The target is a Paenibacillus protein annotated as containing an integron-associated effector binding domain. The site spans strands, acidic loops and a little helix, and the binder is an antibody Fv.

Target sequence: MFKVFQVGEESEFIVAATSEEAVDDHWERIGGNDYYETKDAVPVLPINLDAKAKFEQEDGSYKEQSFRDFIGNDFVYQGPQVICWQE

Starting Fv: VH: QVQLQQSGAELVRPGTSVKMSCKAAGYFSKFAYLGWIKQRPGHGLEWIGDILPSTGKINYNEKFKVKATLTADTSSVTAYMQLSSLTSEDSAIYYCTRTLQLKMDYWGQGTLVTVSA VL: DIVMTQSPSSLAMSVGQKVTLSCKSSQSVYVELYDGNNVAWYQQKPGQSPKMLVYFVTFRASGVPDRFIGSGSGTDFTLTISSVQAEDLADYFCQQGAKLPPTFGAGTKLELK

The predicted pose of the binder on its target:
């Protein structure tokens, strides 16, 4: 079971079981840079999987679909990972 | 971490204009707006508008659209607000804010504007 | 515009007491992307700029003590200070960010008794 979280000021979208795991994943990749003094400073918000957003396609166009549809039925959750980021 | 540094206090006459600045120091997300908040005793906090420095997109509170003009220098991440046709109603502290998702997570120190005959 | 109505307008308390501040919105402040309400709380100490305490009803901002607890649903929101400290003497504002223009409540003044 996974959820999607919007994490950080450059807004990564991360699948994770909890918001803490999403923040930890983000921090492990960006920790020690100038963006955040501490992990506590990293903003996080849960995402409604059925909410629509515009996602960039391979040809550079944008398609409006849900996060659930973007992730797809064949996605296999294997721990926290980035699935996209805000443009 | 961002720091917002605002220009100094202004003592001005009615009918004139004033232009104040807000410079973002440190990292500034390309998704973040620089916004302006008016605070007067007895009138609380009023949002004037904001500007997205990365694109120049501007949002105005309709209440302030004639009074305030927002601009930005994208290269220096500096926002400007000009207030025109000043009256005593414009005497206030004006805060600059960094805004993500319409929440103001960083605030400048404020610019006091005093409009005096 | 969405009107944010705060109560009480002022409150006096002793150190260690539990304090609950109320904020009501005149319309929905729900944001579908987050499946949540975009309500933030700010603290303004005398002579200082406001500081964000809570965002999206329940998320505590960086460096904010655990005693500040946001809650609410529908159009009714609260900020609870579980055990008030002397340094919590301030004005507190709620704010919606669901629709332009973002709007603030009139504030609650918290005084030490």
């Amino acid at each position: 079971m996974f959820k999607v979280f919007q994490v950080g000021e450059e807004s990564e979208f991360i699948v994770a079981a909890t918001s803490e795991e999403a923040v930890d994943d983000h921090w492990e990749r960006i920790g020690g840079n100038d963006y955040y003094e501490t992990k506590d400073a990293v903003p996080v918000l849960p995402i409604n999987l059925d909410a629509k957003a515009k996602f960039e396609q391979e040809d550079g166009s944008y398609k409006e679909q849900s996060f659930r549809d973007f992730i797809g039925n064949d996605f296999v959750y294997q721990g926290p990972q980035v699935i996209c980021w805000q443009e | 971490q961002v720091q917002l540094q605002q220009s100094g206090a202004e003592l001005v006459r009615p009918g004139t204009s004033v232009k104040m600045s807000c410079k973002a120091a440190g990292y500034f997300s390309k998704f973040a707006y620089l916004g302006w908040i008016k605070q007067r005793p007895g009138h609380g906090l009023e949002w004037i508008g904001d500007i997205l420095p990365s694109t120049g997109k501007i949002n105005y509170n309709e209440k302030f659209k004639v009074k305030a003009t927002l601009t930005a220098d994208t290269s220096s991440v500096t926002a400007y607000m000009q207030l025109s046709s000043l009256t005593s109603e414009d005497s206030a502290i004006y805060y600059c804010t960094r805004t993500l998702q319409l929440k103001m997570d960083y605030w400048g120190q404020g610019t006091l504007v005093t409009v005096s005959a | 515009d969405i009107v944010m109505t705060q109560s009480p307008s002022s409150l006096a308390m002793s150190v260690g007491q539990k304090v609950t501040l109320s904020c009501k919105s005149s319309q929905s402040v729900y944001v579908e992307l987050y499946d949540g309400n975009n309500v933030a709380w700010y603290q303004q100490k005398p002579g200082q700029s406001p500081k964000m305490l809570v965002y999206f009803v329940t998320f505590r901002a960086s460096g904010v003590p655990d005693r500040f607890i946001g809650s609410g649903s529908g159009t009714d929101f609260t900020l609870t200070i579980s055990s008030v400290q002397a340094e919590d003497l301030a004005d507190y504002f709620c704010q919606q960010g669901a629709k332009l223009p973002p709007t603030f409540g009139a504030g609650t003044k918290l005084e030490l008794k």

Numbering is sequential along each chain, and residues without a VH or VL label belong to the target. At the start, VH faces E9, E10, Y35, Q86 and E87, while VL covers Q6, D40, A41 and the stretch from V44 to N48. Every structure here, and every gain, loss or tie, is computed rather than measured.

## Design 1: VL 56 and 59

With VL F56→I/F59→L, predicted affinity falls far below that of the current lead, the starting Fv. In the lead, VL F56 rests on L45 and VL F59 on P46. The variant has no reliable pose. Broad rings may cover this hydrophobic strand better than branched side chains, but the mutations are not tested separately.

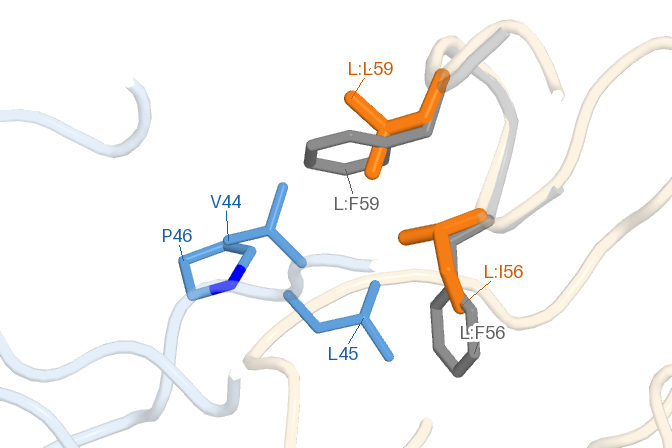
VL F56→I/F59→L laid onto the lead's pose near V44, L45 and P46, with old side chains gray, new ones orange and target residues blue. In every panel, a dashed line is a polar contact in that particular model; only those that persist from model to model count as bonds in the text.

## Design 2: VL 34 and 55

VL Y34→F/Y55→W probably leaves the Fv binding much less tightly. VL Y34 normally hydrogen-bonds to Q6 and lies against L45 and I47, while VL Y55 bonds to the V44 backbone and touches L45. Both hydroxyls disappear and position 55 grows. Without a dependable pose, we cannot apportion the loss.

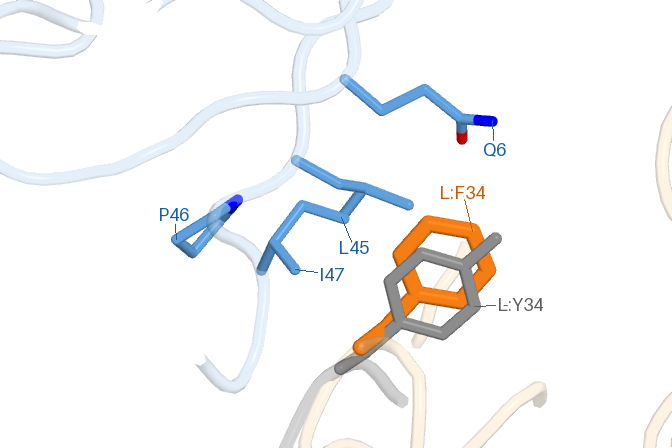
VL Y34→F beside Q6, L45, P46 and I47.

## Design 3: VH 98 and VL 33

VH R98→L/VL L33→K is predicted to make a far weaker binder, again with no settled placement. The first mutation removes a salt bridge to E9. The second puts a charge where leucine sat against I47, its backbone bonded to that of N48. Either could be costly.

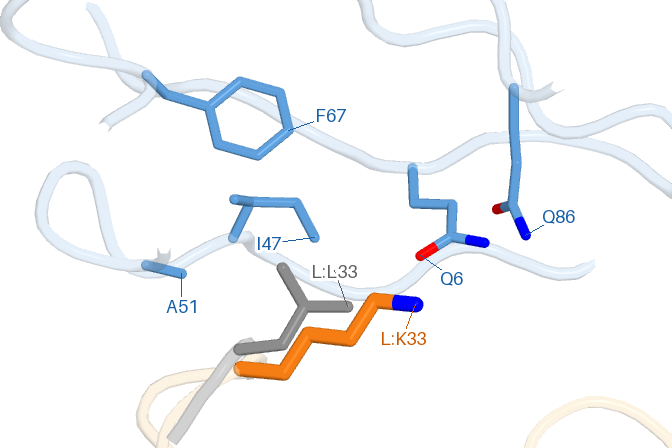
VL L33→K among Q6, I47, A51, F67 and Q86.

## Design 4: VL 34

VL Y34→I hurts predicted binding badly. The model cannot place this variant convincingly, but here a single mutation is responsible. Isoleucine stays hydrophobic, yet has neither a hydroxyl for Q6 nor a flat face for L45 and I47, so hydrophobicity alone seems insufficient.

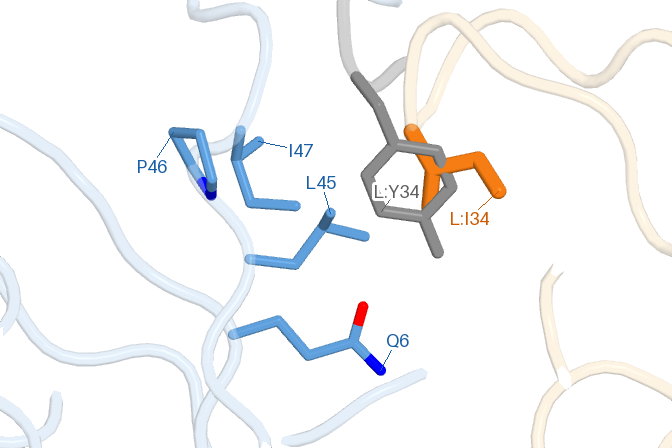
VL Y34→I near Q6, L45, P46 and I47.

## Design 5: VH 104 and 106

VH M104→I/Y106→R is judged far better in the calculation and becomes the current lead. VH Y106 only grazed E9, VH M104 had no lasting target contact, and neither replacement makes one in this model. Instead, VH L100 now meets E9 and VH Q101 meets Q6. I suspect CDR-H3 settles differently, perhaps helped by positive charge near an acidic loop, though neither mutation can take sole credit.

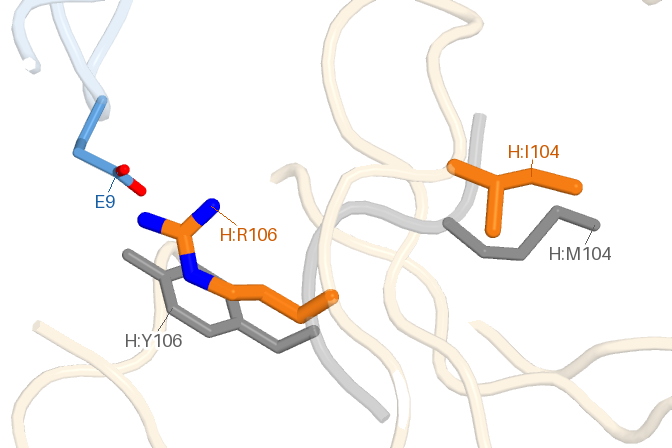
VH M104→I/Y106→R shown with E9.

## Design 6: VL 62

With VL S62→G, computed affinity roughly matches the lead's, so the serine stays. It hydrogen-bonds to D40 and presses against D40 and A41, whereas glycine hardly reaches them. Meanwhile VH Q101 gains a bond to S11 and VL F59 contacts L45. Either these compensate or the serine contributes little.

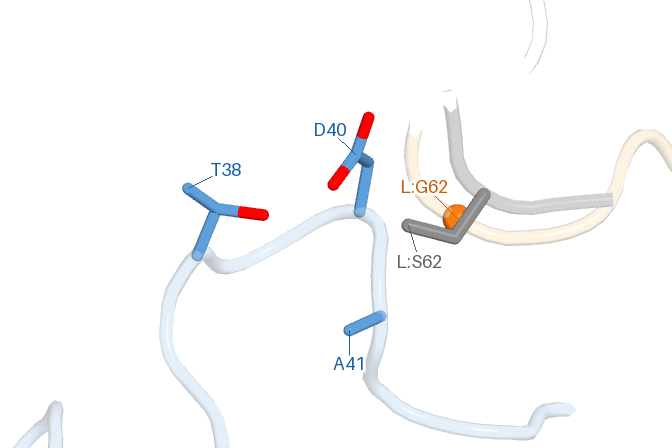
VL S62→G beside T38, D40 and A41.

## Design 7: VL 33

VL L33→Y probably leaves the Fv binding about as tightly, and is not kept. Tyrosine preserves leucine's contact with I47 and the backbone bond to N48, and extends to A51 and F67. That extra coverage brings no clear predicted benefit.

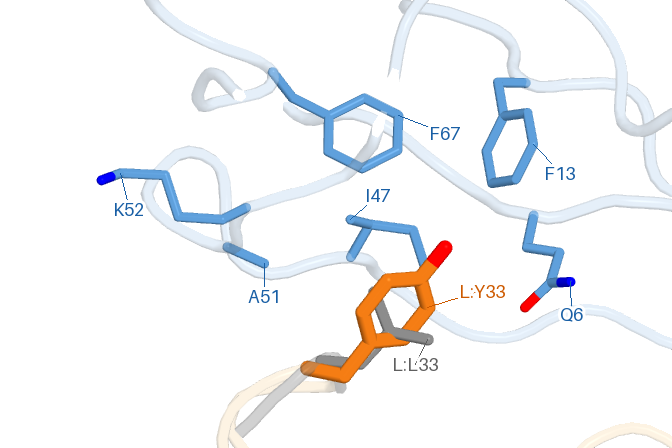
VL L33→Y among Q6, F13, I47, A51, K52 and F67.

## Design 8: VL 33

VL L33→F gives a stronger predicted binder and becomes the current lead. The N48 backbone bond survives, and where leucine touched I47, phenylalanine also reaches F13, A51 and F67. This nonpolar pocket seems to suit a plain ring; tyrosine missed F13, and its hydroxyl may be awkward to bury. The VH Q101 bond to S11 and VL F59 contact with L45 also appear, but they accompanied a tie in design 6.

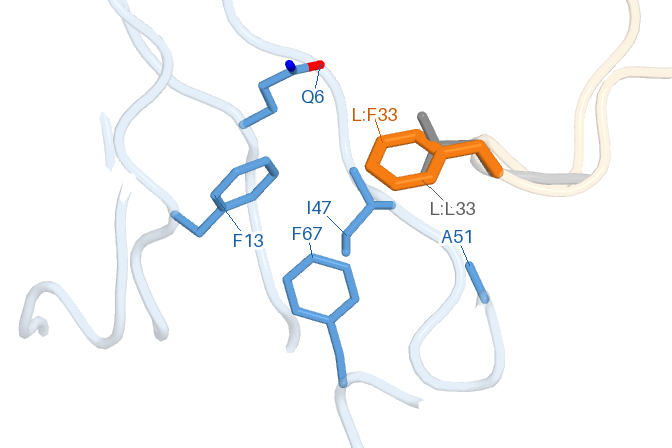
VL L33→F among Q6, F13, I47, A51 and F67.

## Design 9: VL 34 and 62

VL Y34→R/S62→N sharply reduces predicted binding, and no trustworthy pose emerges. A flexible, charged side chain replaces the ring against Q6, L45 and I47, while a larger amide replaces the serine at D40. Given design 4, losing the tyrosine is the likelier cause, although asparagine may contribute.

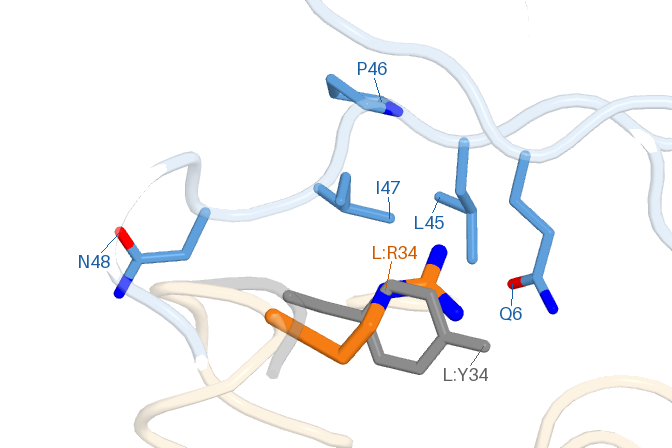
VL Y34→R laid onto the lead's pose near Q6, L45, P46, I47 and N48.

## Design 10: VH 28 and VL 62

VH F28→I/VL S62→G is computed to bind better, and both mutations pass into the current lead. Neither side chain at VH 28 holds a target contact, and glycine again gives up the D40 bond. VL F59 gains V44, but VH S29 leaves E9 and VH F31 leaves E10. These contacts do not explain the gain. Glycine alone was neutral in an earlier lead, which points toward isoleucine or the combination without settling it.

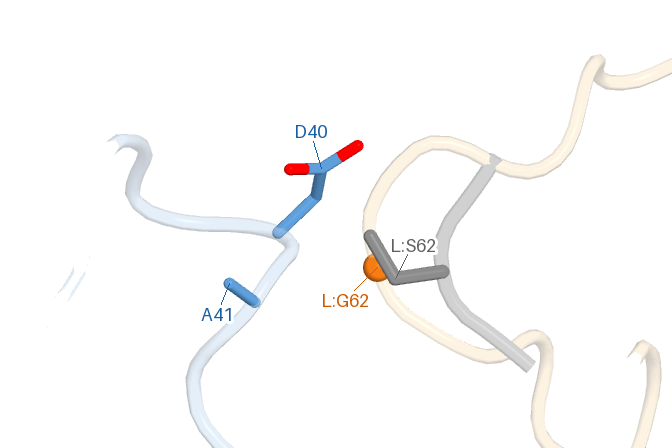
VL S62→G next to D40 and A41.

## Design 11: VL 55

With VL Y55→W, predicted affinity drops steeply. Tryptophan still touches L45 but loses tyrosine's bond to the V44 backbone, and VL F59 comes off V44 and P46. A salt bridge from VH R106 to E9, present in the lead by now, also goes. VH S29 and VH F31 recover their contacts with E9 and E10, evidently to little effect. The larger ring may crowd VL away from the strand.

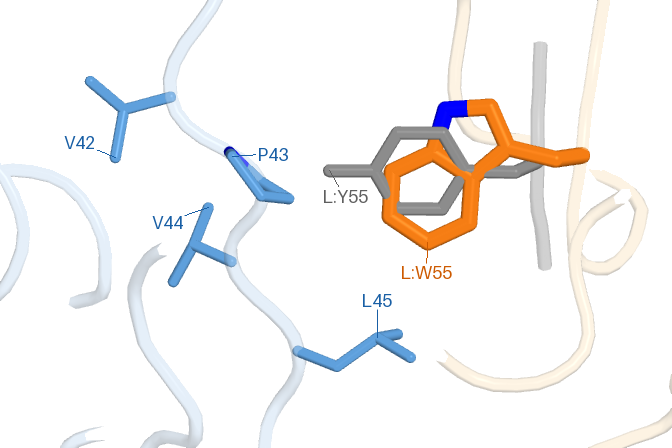
VL Y55→W beside V42, P43, V44 and L45.

## Design 12: VL 32

VL E32→D probably leaves binding about as tight, and the lead stands. Both residues bond to N48 through their backbone, and the shorter aspartate adds a side-chain bond to it. That bond may gain little over hydrogen bonding to water.

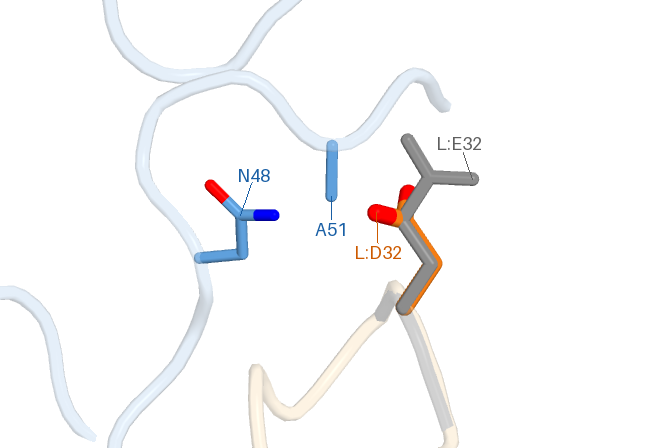
VL E32→D near N48 and A51.

## Design 13: VH 31 and VL 55

VH F31→E/VL Y55→H makes a roughly equal binder by prediction and is not adopted. Glutamate trades the ring's contact with E87 for hydrogen bonds to S11 and Q86. Histidine keeps L45 but loses the V44 bond. VH S29 regains E9, while the VH R106 salt bridge and the VL F59 contact with V44 lapse. Gains and losses may be cancelling.

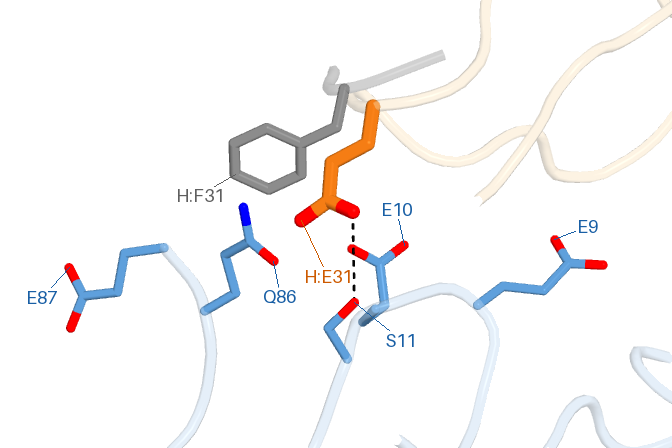
VH F31→E among E9, E10, S11, Q86 and E87.

## Design 14: VH 31

VH F31→W neither helps nor hurts predicted binding appreciably, so phenylalanine remains. Tryptophan lies against the same Q86 and E87, and VL F59 slips off V44. There seems to be room for a larger ring, but nothing more for it to grip.

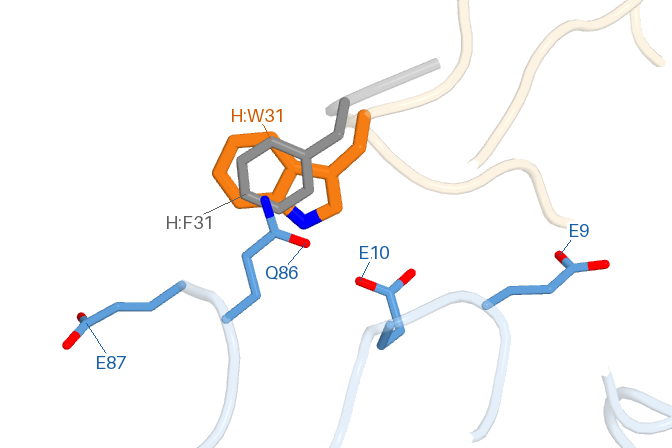
VH F31→W near E9, E10, Q86 and E87.

## Design 15: VL 32 and 55

VL E32→D/Y55→H is judged about equivalent in the calculation, leaving the lead unchanged. Aspartate again adds its bond to N48, and histidine keeps L45 without bonding to V44. VH S29 and VH F31 return to E9 and E10, while VH Q101 loses its bonds to G8 and S11 and VH R106 its salt bridge. Since both histidine variants tie without the V44 bond, bulk better explains the tryptophan result.

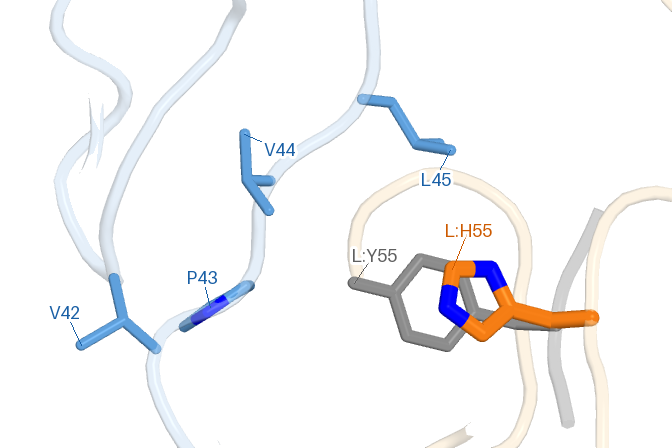
VL Y55→H beside V42, P43, V44 and L45.

## What this target wants

The best overall is design 10, carrying VH F28→I/M104→I/Y106→R and VL L33→F/S62→G. Its interface is confidently modelled, and it is predicted to bind far better than the starting Fv.

Final Fv: VH: QVQLQQSGAELVRPGTSVKMSCKAAGYISKFAYLGWIKQRPGHGLEWIGDILPSTGKINYNEKFKVKATLTADTSSVTAYMQLSSLTSEDSAIYYCTRTLQLKIDRWGQGTLVTVSA VL: DIVMTQSPSSLAMSVGQKVTLSCKSSQSVYVEFYDGNNVAWYQQKPGQSPKMLVYFVTFRAGGVPDRFIGSGSGTDFTLTISSVQAEDLADYFCQQGAKLPPTFGAGTKLELK

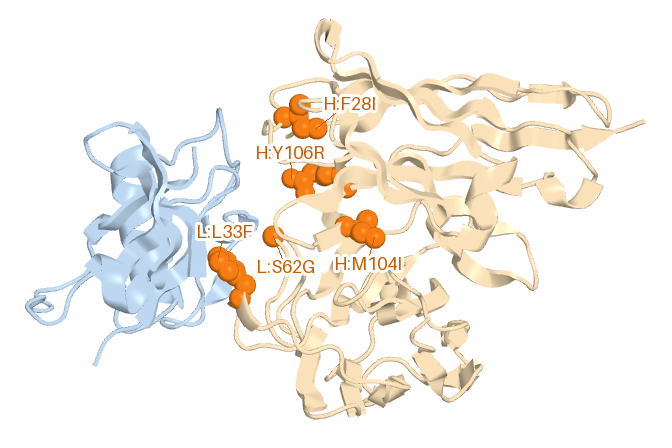
The final complex, with the target pale blue, the binder pale orange and side chains that differ from the start as orange spheres.

The predictions favor aromatic VL side chains along the hydrophobic surface. That means phenylalanine at VL 33 against F13, I47, A51 and F67, and tyrosine at VL 34 across Q6, L45 and I47. VL 55 suits a ring no larger than tyrosine. The phenylalanines at VL 56 and 59, covering V44 to P46, are best retained, though they were only changed together.

At the acidic loop, the favored arrangement has VH R98 and VH R106 pairing with E9, VH L100 against it, and VH Q101 bonding to G8 and S11. Neither arginine was tested alone, and the gain with VH R106 came alongside VH I104. VH 31, VL 32 and VL 62 look more forgiving, and extra hydrogen bonds at the first two brought no clear predicted gain.

The predictions argue most directly against replacing VL Y34 with isoleucine or enlarging VL Y55 to tryptophan. Positive charge at VL 33 or 34 also looks unfavorable, though that evidence comes only from paired mutations.